The target is an acyl carrier protein from Nocardia tengchongensis.

Target sequence: MIAESVAAETVTRHLGAVLGIDPAAIDPGAALVALPGAESLRLMESLVRIEDELGVELIAQDEQLLMVRTVGDLVGLVVRTGAPA

Starting antibody Fv, with VH and VL each numbered sequentially: VH: QVQLVQSGAEVKKPGASVKVSCKASGYTDDPYVIHWVRQAPGQGLEWMGTIIPHLGYTNYAQKFQGRVSMTRDTSTSTVYMELSSLRYEDTAVYYCARIDFNPVADSPFVVTSKNDYWGQGTLVTVSS VL: QSVLTQPASVSGSPGQSITISCTGTSSDIGKRYYVSWYQQHPGKAPKLMIYEDSKRPSGVSSRFSGSKSGNTASLTISGLQAEDEADYYCFSSRIFSGIVFGGGTKLTVL

This is the structural model for those sequences.
């Protein structure tokens, strides 16, 4: 089980690291494609880092991943994917 | 511009392993993935798995879990597909295919096939 | 589970138009996913004929057109020629979790 606060902290930390921005400045309502420095490979790298740290499968959840638009959407996916199969 | 050249045909016995290489020449700035797809004689196309060479991330089709391994050598722009515990039904032409990744503007993770580049295929024959 | 359904075969006479269908679900085809079409002659690698539902790569004849409506994609070949006789596969790209191919359609030119 992954708490929402843990998911949010982890998501923003890895987005900040791969995009070169302050995690504290990342608004949950922000569109992922609108984040400073966002590009497809960097966003994919953040997913891989989140998967590695939390032991979740985000990329395999492609139907749900396709619905993700905002940082908050990604946090929600991490919370849902952290439930046992 | 981008060309994928695969290693040559192989004949293997049941129970052996085969490792097929796929070397890229040419360059684009687009992010990309490499798919491995096989085709048995008279059959359709069958996806085996995907590698993101830059990240080393792999995702295998469930049918091949435990028998397939995909790796890369970034210094030579080469990816490899290794299939172990070969069976007669693994006789097929094995293709590598590069798909340039181009996310759609309103979804960061929607992938479109902007350009496809296919290797020439590698025939692997499993016989005793 | 995710399977793109194509007819096993279609046929047409030289000069006619034919359409090959490819039907899936909203999670396979829908407005968020792009469909590609591949042509494969015997002994050859597949060749991309249509990408992004309806776009043609450079060097592909304007006789080939693609469309998508709801959960069905269509490849239309007009002015059918003998060399169009081949297998045709629809393909719906998913992120990294796999390529979803249709089962293929054998086109015979009579």
């Amino acid at each position: 089980m992954i708490a929402e606060s843990v998911a949010a902290e982890t998501v923003t930390r890895h987005l900040g690291a791969v995009l070169g921005i302050d995690p504290a400045a990342i608004d949950p309502g922000a569109a992922l494609v609108a984040l400073p420095g966002a590009e497809s490979l960097r966003l994919m790298e953040s997913l891989v880092r989140i998967e590695d740290e939390l032991g979740v499968e985000l990329i395999a959840q492609d139907e749900q991943l396709l619905m993700v638009r905002t940082v908050g959407d990604l946090v929600g996916l991490v919370v849902r994917t952290g439930a046992p199969a | 511009q981008v060309q994928l050249v695969q290693s040559g045909a192989e004949v293997k016995k049941p129970g052996a392993s085969v490792k097929v290489s796929c070397k890229a020449s040419g360059y684009t700035d687009d992010p990309y993935v490499i798919h491995w797809v096989r085709q048995a004689p008279g059959q359709g196309l069958e996806w085996m798995g995907t590698i993101i060479p830059h990240l080393g991330y792999t995702n295998y089709a469930q049918k091949f879990q435990g028998r397939v391994s995909m790796t890369r050598d970034t210094s030579t722009s080469t990816v490899y597909m290794e299939l172990s515990s070969l069976r007669y039904e693994d006789t097929a032409v094995y293709y590598c295919a590069r798909i340039d990744f181009n996310p759609v503007a309103d979804s960061p993770f929607v992938v479109t096939s902007k350009n496809d580049y296919w290797g020439q295929g590698t025939l692997v024959t499993v016989s005793s | 589970q995710s399977v793109l359904t194509q007819p096993a075969s279609v046929s047409g006479s030289p000069g006619q138009s034919i359409t090959i269908s490819c039907t899936g679900t909203s999670s396979d085809i829908g407005k968020r996913y792009y469909v590609s079409w591949y042509q494969q002659h015997p002994g050859k690698a597949p060749k991309l004929m249509i990408y992004e539902d309806s776009k043609r790569p450079s060097g592909v004849s304007s006789r080939f057109s693609g469309s998508k409506s709801g959960n069905t994609a269509s490849l239309t070949i007009s002015g059918l020629q003998a060399e169009d006789e081949a297998d045709y596969y629809c393909f719906s790209s998913r992120i990294f979790s796999g390529i979803v191919f249709g089962g293929g359609t054998k086109l015979t030119v009579l």

Every structure and outcome here comes from computational prediction, with nothing measured in an assay.

## Variant 1: VH Ser107

What happens when we change VH serine 107 to tyrosine, in CDR-H3? The variant outperforms the starting antibody in silico and becomes the working design. Serine hydrogen-bonds to the backbone of target Leu66, whereas tyrosine lies against target Met67 and Arg69. The ring's broad surface seems to outweigh both that bond and the contacts lost between VH Phe109 and target Leu32 and between VL Ile95 and target Leu66.

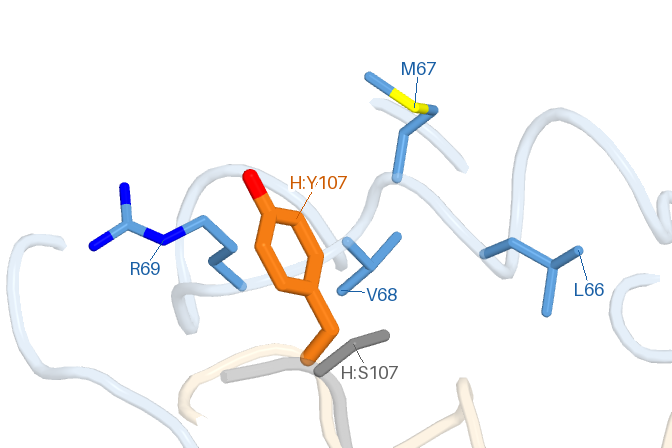
VH serine 107 (gray) to tyrosine (orange), with target Leu66, Met67 and Arg69 in blue. Only one of the repeated predictions is pictured each time, with dashes for its possible hydrogen bonds; only those that persist from model to model count as bonds in the text.

## Variant 2: VH Pro108 and VL Arg32

How about VH proline 108 to phenylalanine in CDR-H3, with VL arginine 32 to methionine in CDR-L1? The calculation disfavors the pair. Proline nestles against target Leu32, Val33 and Leu43; phenylalanine trades Leu32 for the polar Glu39 and Ser40, and VH Phe109 loses target Leu43. Methionine settles against target Leu66, which arginine only grazed. The bulky ring may disturb the loop's fit, though neither substitution is tested alone.

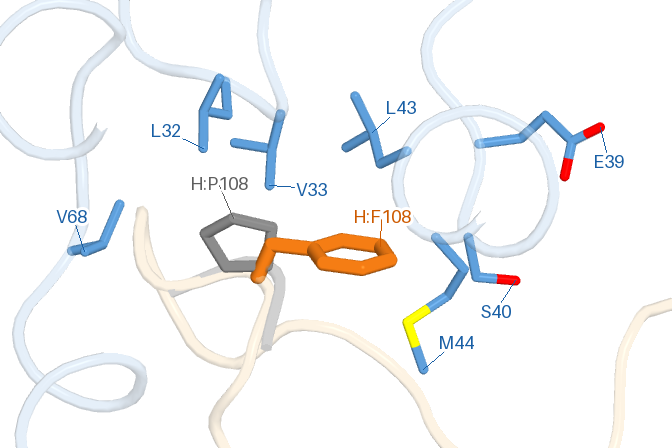
VH proline 108 to phenylalanine, with target Leu32, Val33, Glu39, Ser40 and Leu43.

## Variant 3: VH Leu55 and VL Ser97

What follows from VH leucine 55 to tyrosine in CDR-H2 and VL serine 97 to tyrosine in CDR-L3? This variant underperforms badly in silico. VH position 55 keeps target Glu45 but gives up Met44, and VL position 97 exchanges a hydrogen bond to target Asp62 for contact with Ile59. Either loss could matter, and a new contact between VH Val33 and target Leu41 does not compensate.

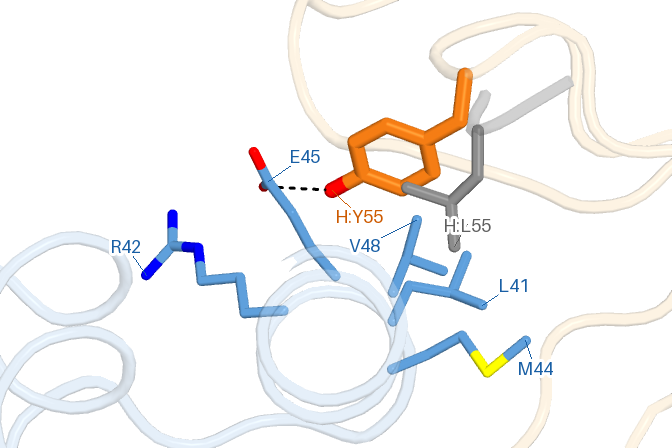
VH leucine 55 to tyrosine, with target Met44, Glu45 and Val48.

## Variant 4: VH Ile52

How does VH isoleucine 52 to glutamate, in CDR-H2, fare? It is strongly disfavored by the calculation. Isoleucine only brushes target Leu41 and Met44, and glutamate finds no lasting partner. So little contact is lost that the likelier cost is an unpaired charge beside a hydrophobic surface.

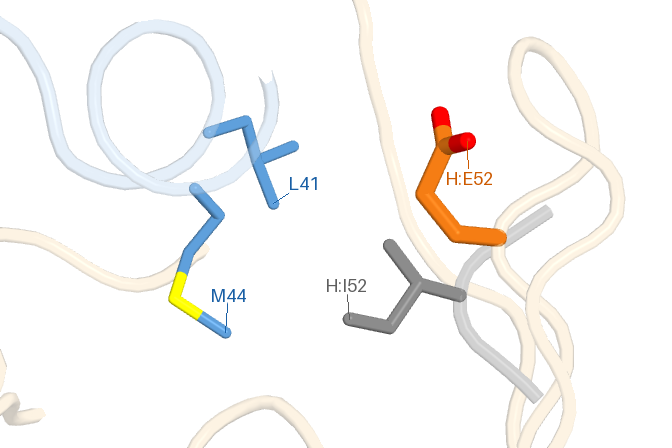
VH isoleucine 52 to glutamate, with target Leu41 and Met44.

## Variant 5: VH Asp106

What does VH aspartate 106 to glycine do in CDR-H3? The calculation is essentially indifferent, so the working design keeps aspartate. A salt bridge to target Arg69 gives way to glancing contact with Val33 and Arg69. That charge pair apparently adds little on balance, perhaps because water competes for both partners.

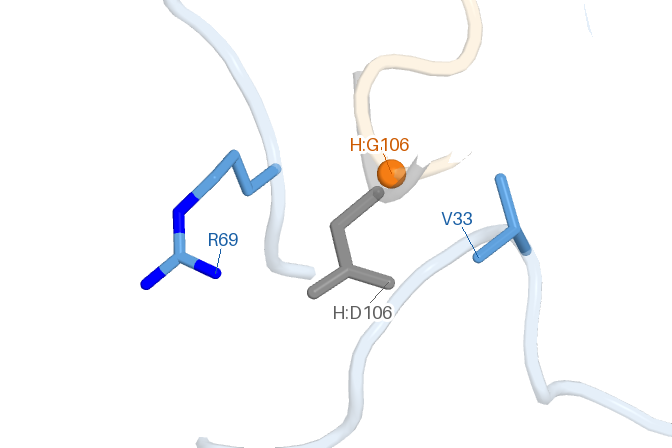
VH aspartate 106 to glycine, with target Val33 and Arg69.

## Variant 6: VH Phe109 and VL Phe96

What if we change VH phenylalanine 109 to valine in CDR-H3 and VL phenylalanine 96 to isoleucine in CDR-L3? The variant underperforms in silico. The VH ring reaches target Leu43, Met44, Leu47, Leu65 and Val68, and the VL ring meets target Met44 and Ile59; each replacement retains only Met44. VH residues 106 to 108 also shed contacts. Smaller side chains probably underfill this hydrophobic patch, though we cannot apportion the loss between them.

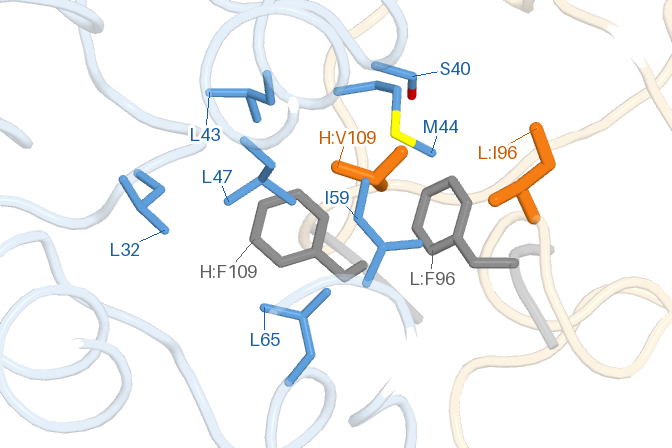
VH phenylalanine 109 to valine and VL phenylalanine 96 to isoleucine, with target Leu43, Met44, Leu47, Ile59 and Leu65.

## Variant 7: VH Asp106 and Pro108

Where do VH aspartate 106 to proline and VH proline 108 to aspartate take us? The calculation disfavors this CDR-H3 swap heavily. Pro106 touches target Arg69 without the salt bridge, and Asp108 abandons target Leu32, Val33 and Leu43. VH Phe109 and Val110 lose target Val68 and Leu66, respectively. A carboxylate likely suits that nonpolar surface poorly, and moving a proline may also reshape the loop.

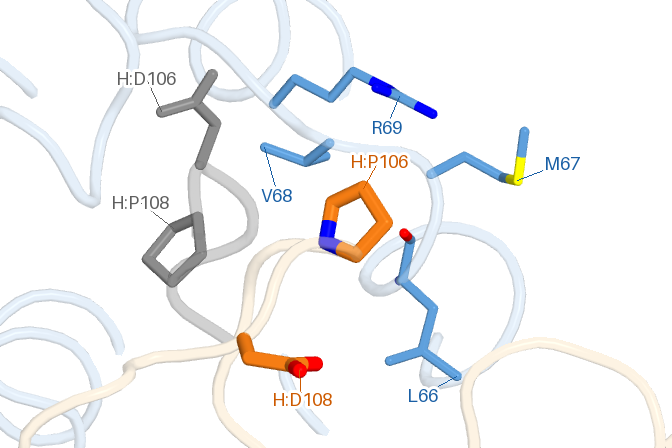
VH aspartate 106 to proline and proline 108 to aspartate, with the old binder overlaid on the new pose beside target Leu66 through Arg69.

## Variant 8: VH Val110

And VH valine 110 to lysine, further along CDR-H3? It performs about the same in silico, and valine stays. Both side chains rest against target Leu66, so lysine's hydrocarbon stem can plausibly stand in for valine while its charge remains in water.

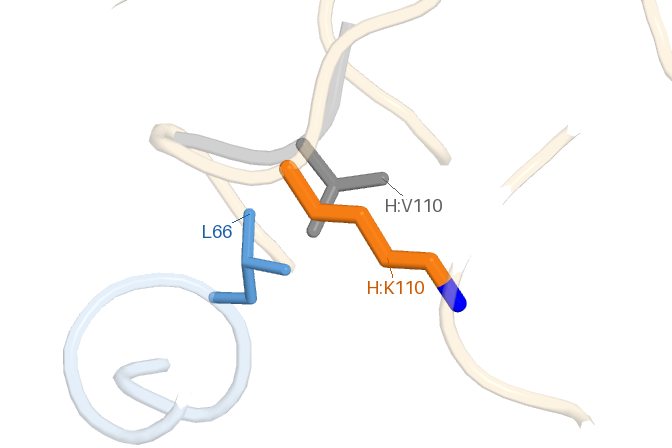
VH valine 110 to lysine, with target Leu66.

## Variant 9: VH Pro31 and Asp106

What comes of VH proline 31 to aspartate in CDR-H1, together with VH aspartate 106 to leucine? The combination is disfavored by the calculation. VH position 31 trades nonpolar contact with target Leu41 for a salt bridge to Arg42, while VH Leu106 touches target Arg69 but cannot pair with its charge. VH Val33 picks up target Leu41, and VL Ser27 loses its hydrogen bond to target Glu63. The new salt bridge seems not to repay the combined losses.

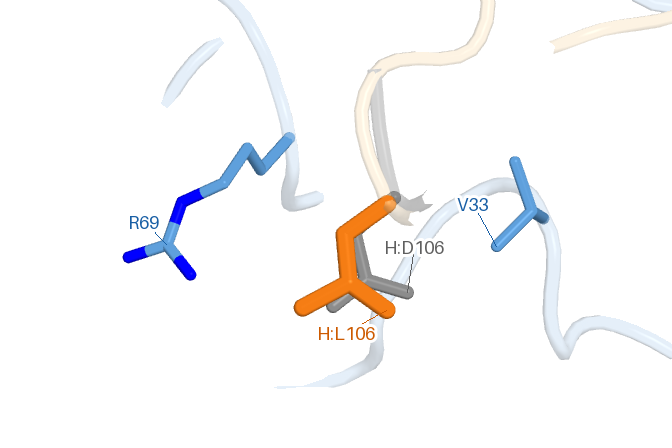
VH aspartate 106 to leucine, with target Val33 and Arg69.

## Variant 10: VH Tyr57 and Asp106

What if VH aspartate 106 to leucine comes instead with VH tyrosine 57 to asparagine, in CDR-H2? The variant underperforms by a wide margin in silico. In the working design, the tyrosine leans on target Ile59 and the aspartate pairs with target Arg69. The new complex cannot be placed reliably, so its contacts explain nothing, and blaming the missing ring remains a guess.

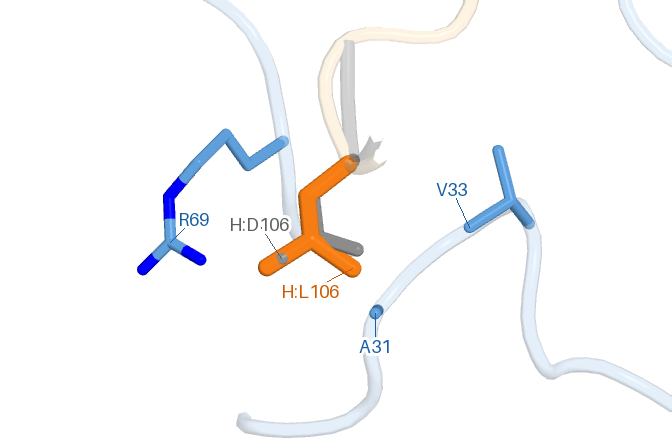
VH aspartate 106 to leucine, with target Ala31, Val33 and Arg69.

## Variant 11: CDR-H3 and VL Lys31

How do VH proline 103 to alanine, aspartate 106 to glycine and valine 110 to lysine fare alongside VL lysine 31 to aspartate in CDR-L1? The calculation favors the set, and all four enter the working design. VH Ala103 loses proline's faint touch on target Ser40, VH Gly106 gives up the salt bridge to target Arg69, and VH Lys110 keeps target Leu66. VL position 31 has no stable contact either way.

VH Phe109 regains target Leu32, which suggests a subtly reseated loop. Since the glycine and lysine are each neutral alone, the gain may come from the other substitutions or from the combination.

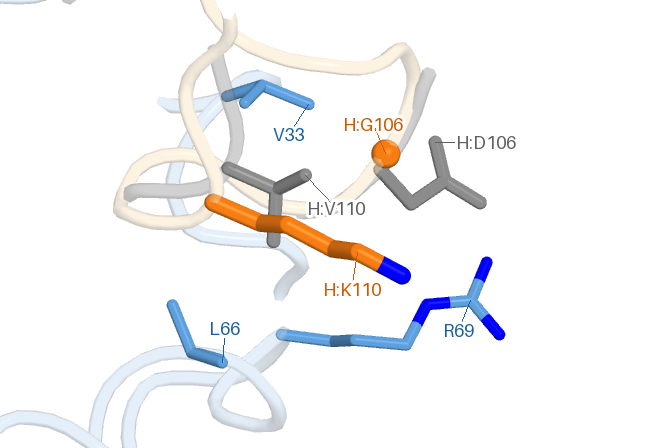
VH aspartate 106 to glycine and valine 110 to lysine, with target Val33, Leu66 and Arg69.

## Variant 12: VH Ala105 and Ser113

What about VH alanine 105 to serine and VH serine 113 to isoleucine, both in CDR-H3? This variant outperforms the working design in silico and replaces it. Neither position holds a lasting target contact before or after, and VL Ser27 loses its hydrogen bond to target Glu63. The contacts do not explain the gain.

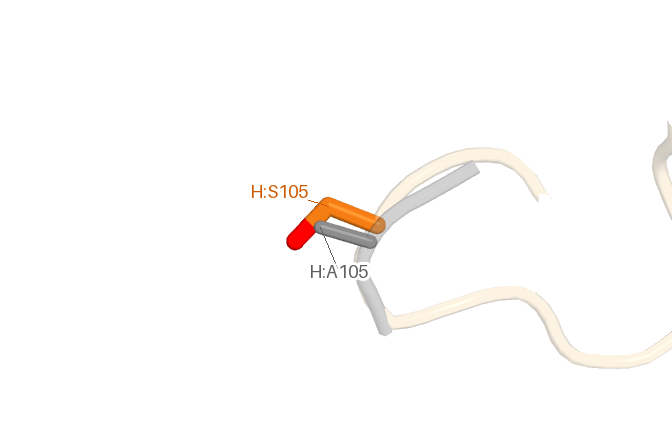
VH alanine 105 to serine, with no target residue near enough to draw.

## Variant 13: VH Phe109 and VL Arg94

What should we expect from VH phenylalanine 109 to methionine, with VL arginine 94 to tyrosine in CDR-L3? The pair is strongly disfavored by the calculation. Methionine keeps target Leu47 and Leu65 but loses Leu32, Leu43, Met44 and Val68. Tyrosine stays against target Asp62, without arginine's hydrogen bond to that backbone or its contact with Leu66. VH Pro108 also exchanges target Leu43 for Arg69. Poorer hydrophobic filling and the missing bond may both contribute.

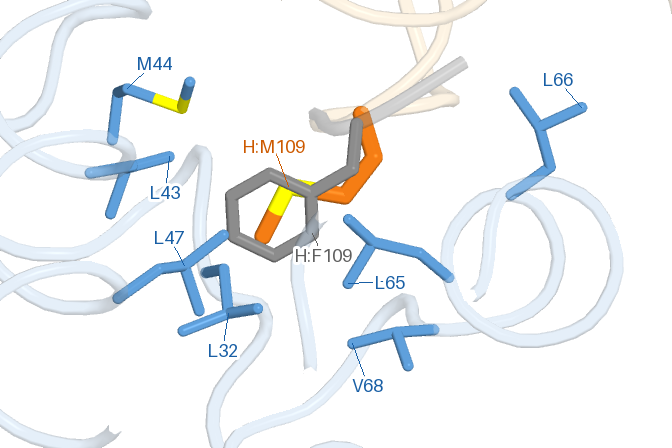
VH phenylalanine 109 to methionine, with target Leu32, Leu43, Met44, Leu47, Leu65 and Val68.

## Variant 14: VH Pro108

How does CDR-H3 respond to VH proline 108 to lysine? The variant underperforms severely in silico. Lysine preserves contact with target Leu32, Val33 and Leu43, adds Ala38 and Glu39, and hydrogen-bonds to the Ala38 backbone. However, VH Tyr107 loses target Met67, and VL Tyr33 loses target Glu63 as VL Ser27 regains it. Proline's rigidity and lack of charge may matter more than the extra contacts.

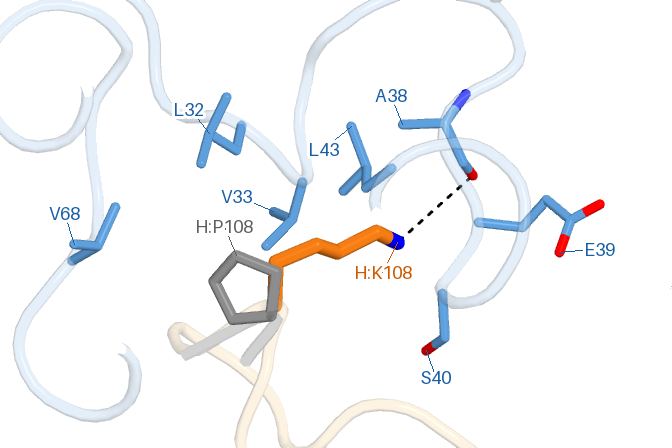
VH proline 108 to lysine, with target Leu32, Val33, Ala38, Glu39 and Leu43.

## Variant 15: VH His54 and Phe101

What results from VH histidine 54 to glycine in CDR-H2 and VH phenylalanine 101 to arginine in CDR-H3? The calculation disfavors them sharply. Histidine's contact with target Leu41 disappears, as does phenylalanine's light touch on target Ser40. VH Tyr57 and Phe109 lose target Val48 and Leu32, respectively, although VL Ser27 again bonds to target Glu63. One or both original rings may help brace the loops.

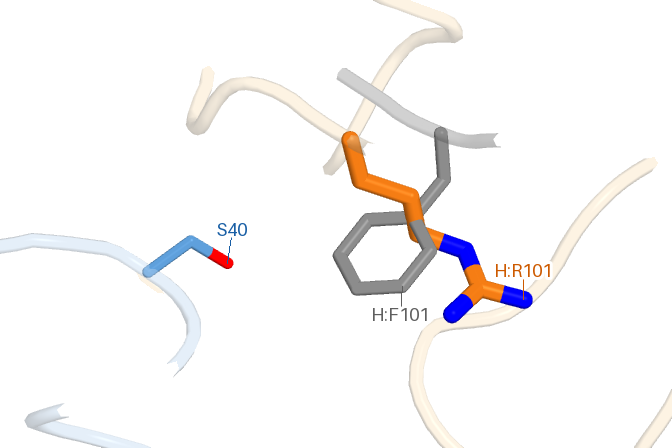
VH phenylalanine 101 to arginine, with target Ser40.

## What the predictions favor

The best design is variant 12, which far outperforms the starting antibody in silico. It carries VH Ala103, Ser105, Gly106, Tyr107, Lys110 and Ile113, plus VL Asp31, and its interface is predicted with confidence.

Final sequence: VH: QVQLVQSGAEVKKPGASVKVSCKASGYTDDPYVIHWVRQAPGQGLEWMGTIIPHLGYTNYAQKFQGRVSMTRDTSTSTVYMELSSLRYEDTAVYYCARIDFNAVSGYPFKVTIKNDYWGQGTLVTVSS VL: QSVLTQPASVSGSPGQSITISCTGTSSDIGDRYYVSWYQQHPGKAPKLMIYEDSKRPSGVSSRFSGSKSGNTASLTISGLQAEDEADYYCFSSRIFSGIVFGGGTKLTVL

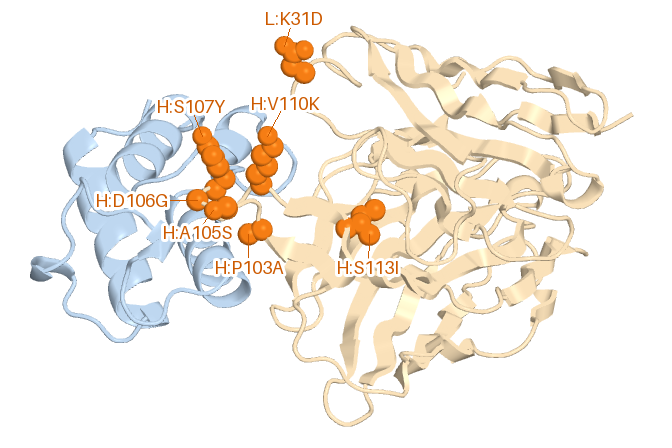
The final complex, with the target pale blue, the binder pale orange and side chains that differ from the start as orange spheres.

So what does this target want? The predictions favor a CDR-H3 that covers its hydrophobic patch: an aromatic ring at VH 109 among target Leu43, Met44, Leu47 and Leu65, a compact proline at VH 108 against target Leu32 and Val33, and tyrosine at VH 107 over target Met67 and Arg69. That tyrosine is the only substitution shown to help by itself.

Around this core, they favor keeping VH Pro31, His54, Leu55 and Tyr57 along the target helix from Leu41 to Val48, VL Phe96 on target Met44, and VL Arg94 bonded to the backbone of target Asp62. The evidence for these, as for VH Phe109, comes from paired substitutions. VH 106 accepts aspartate or glycine, and VH 110 valine or lysine.

The predictions argue against glutamate at VH 52, charged or bulky residues at VH 108, and trimming the central aromatic rings. An added salt bridge or hydrogen bond does not ensure stronger predicted binding, especially when it costs nonpolar fit.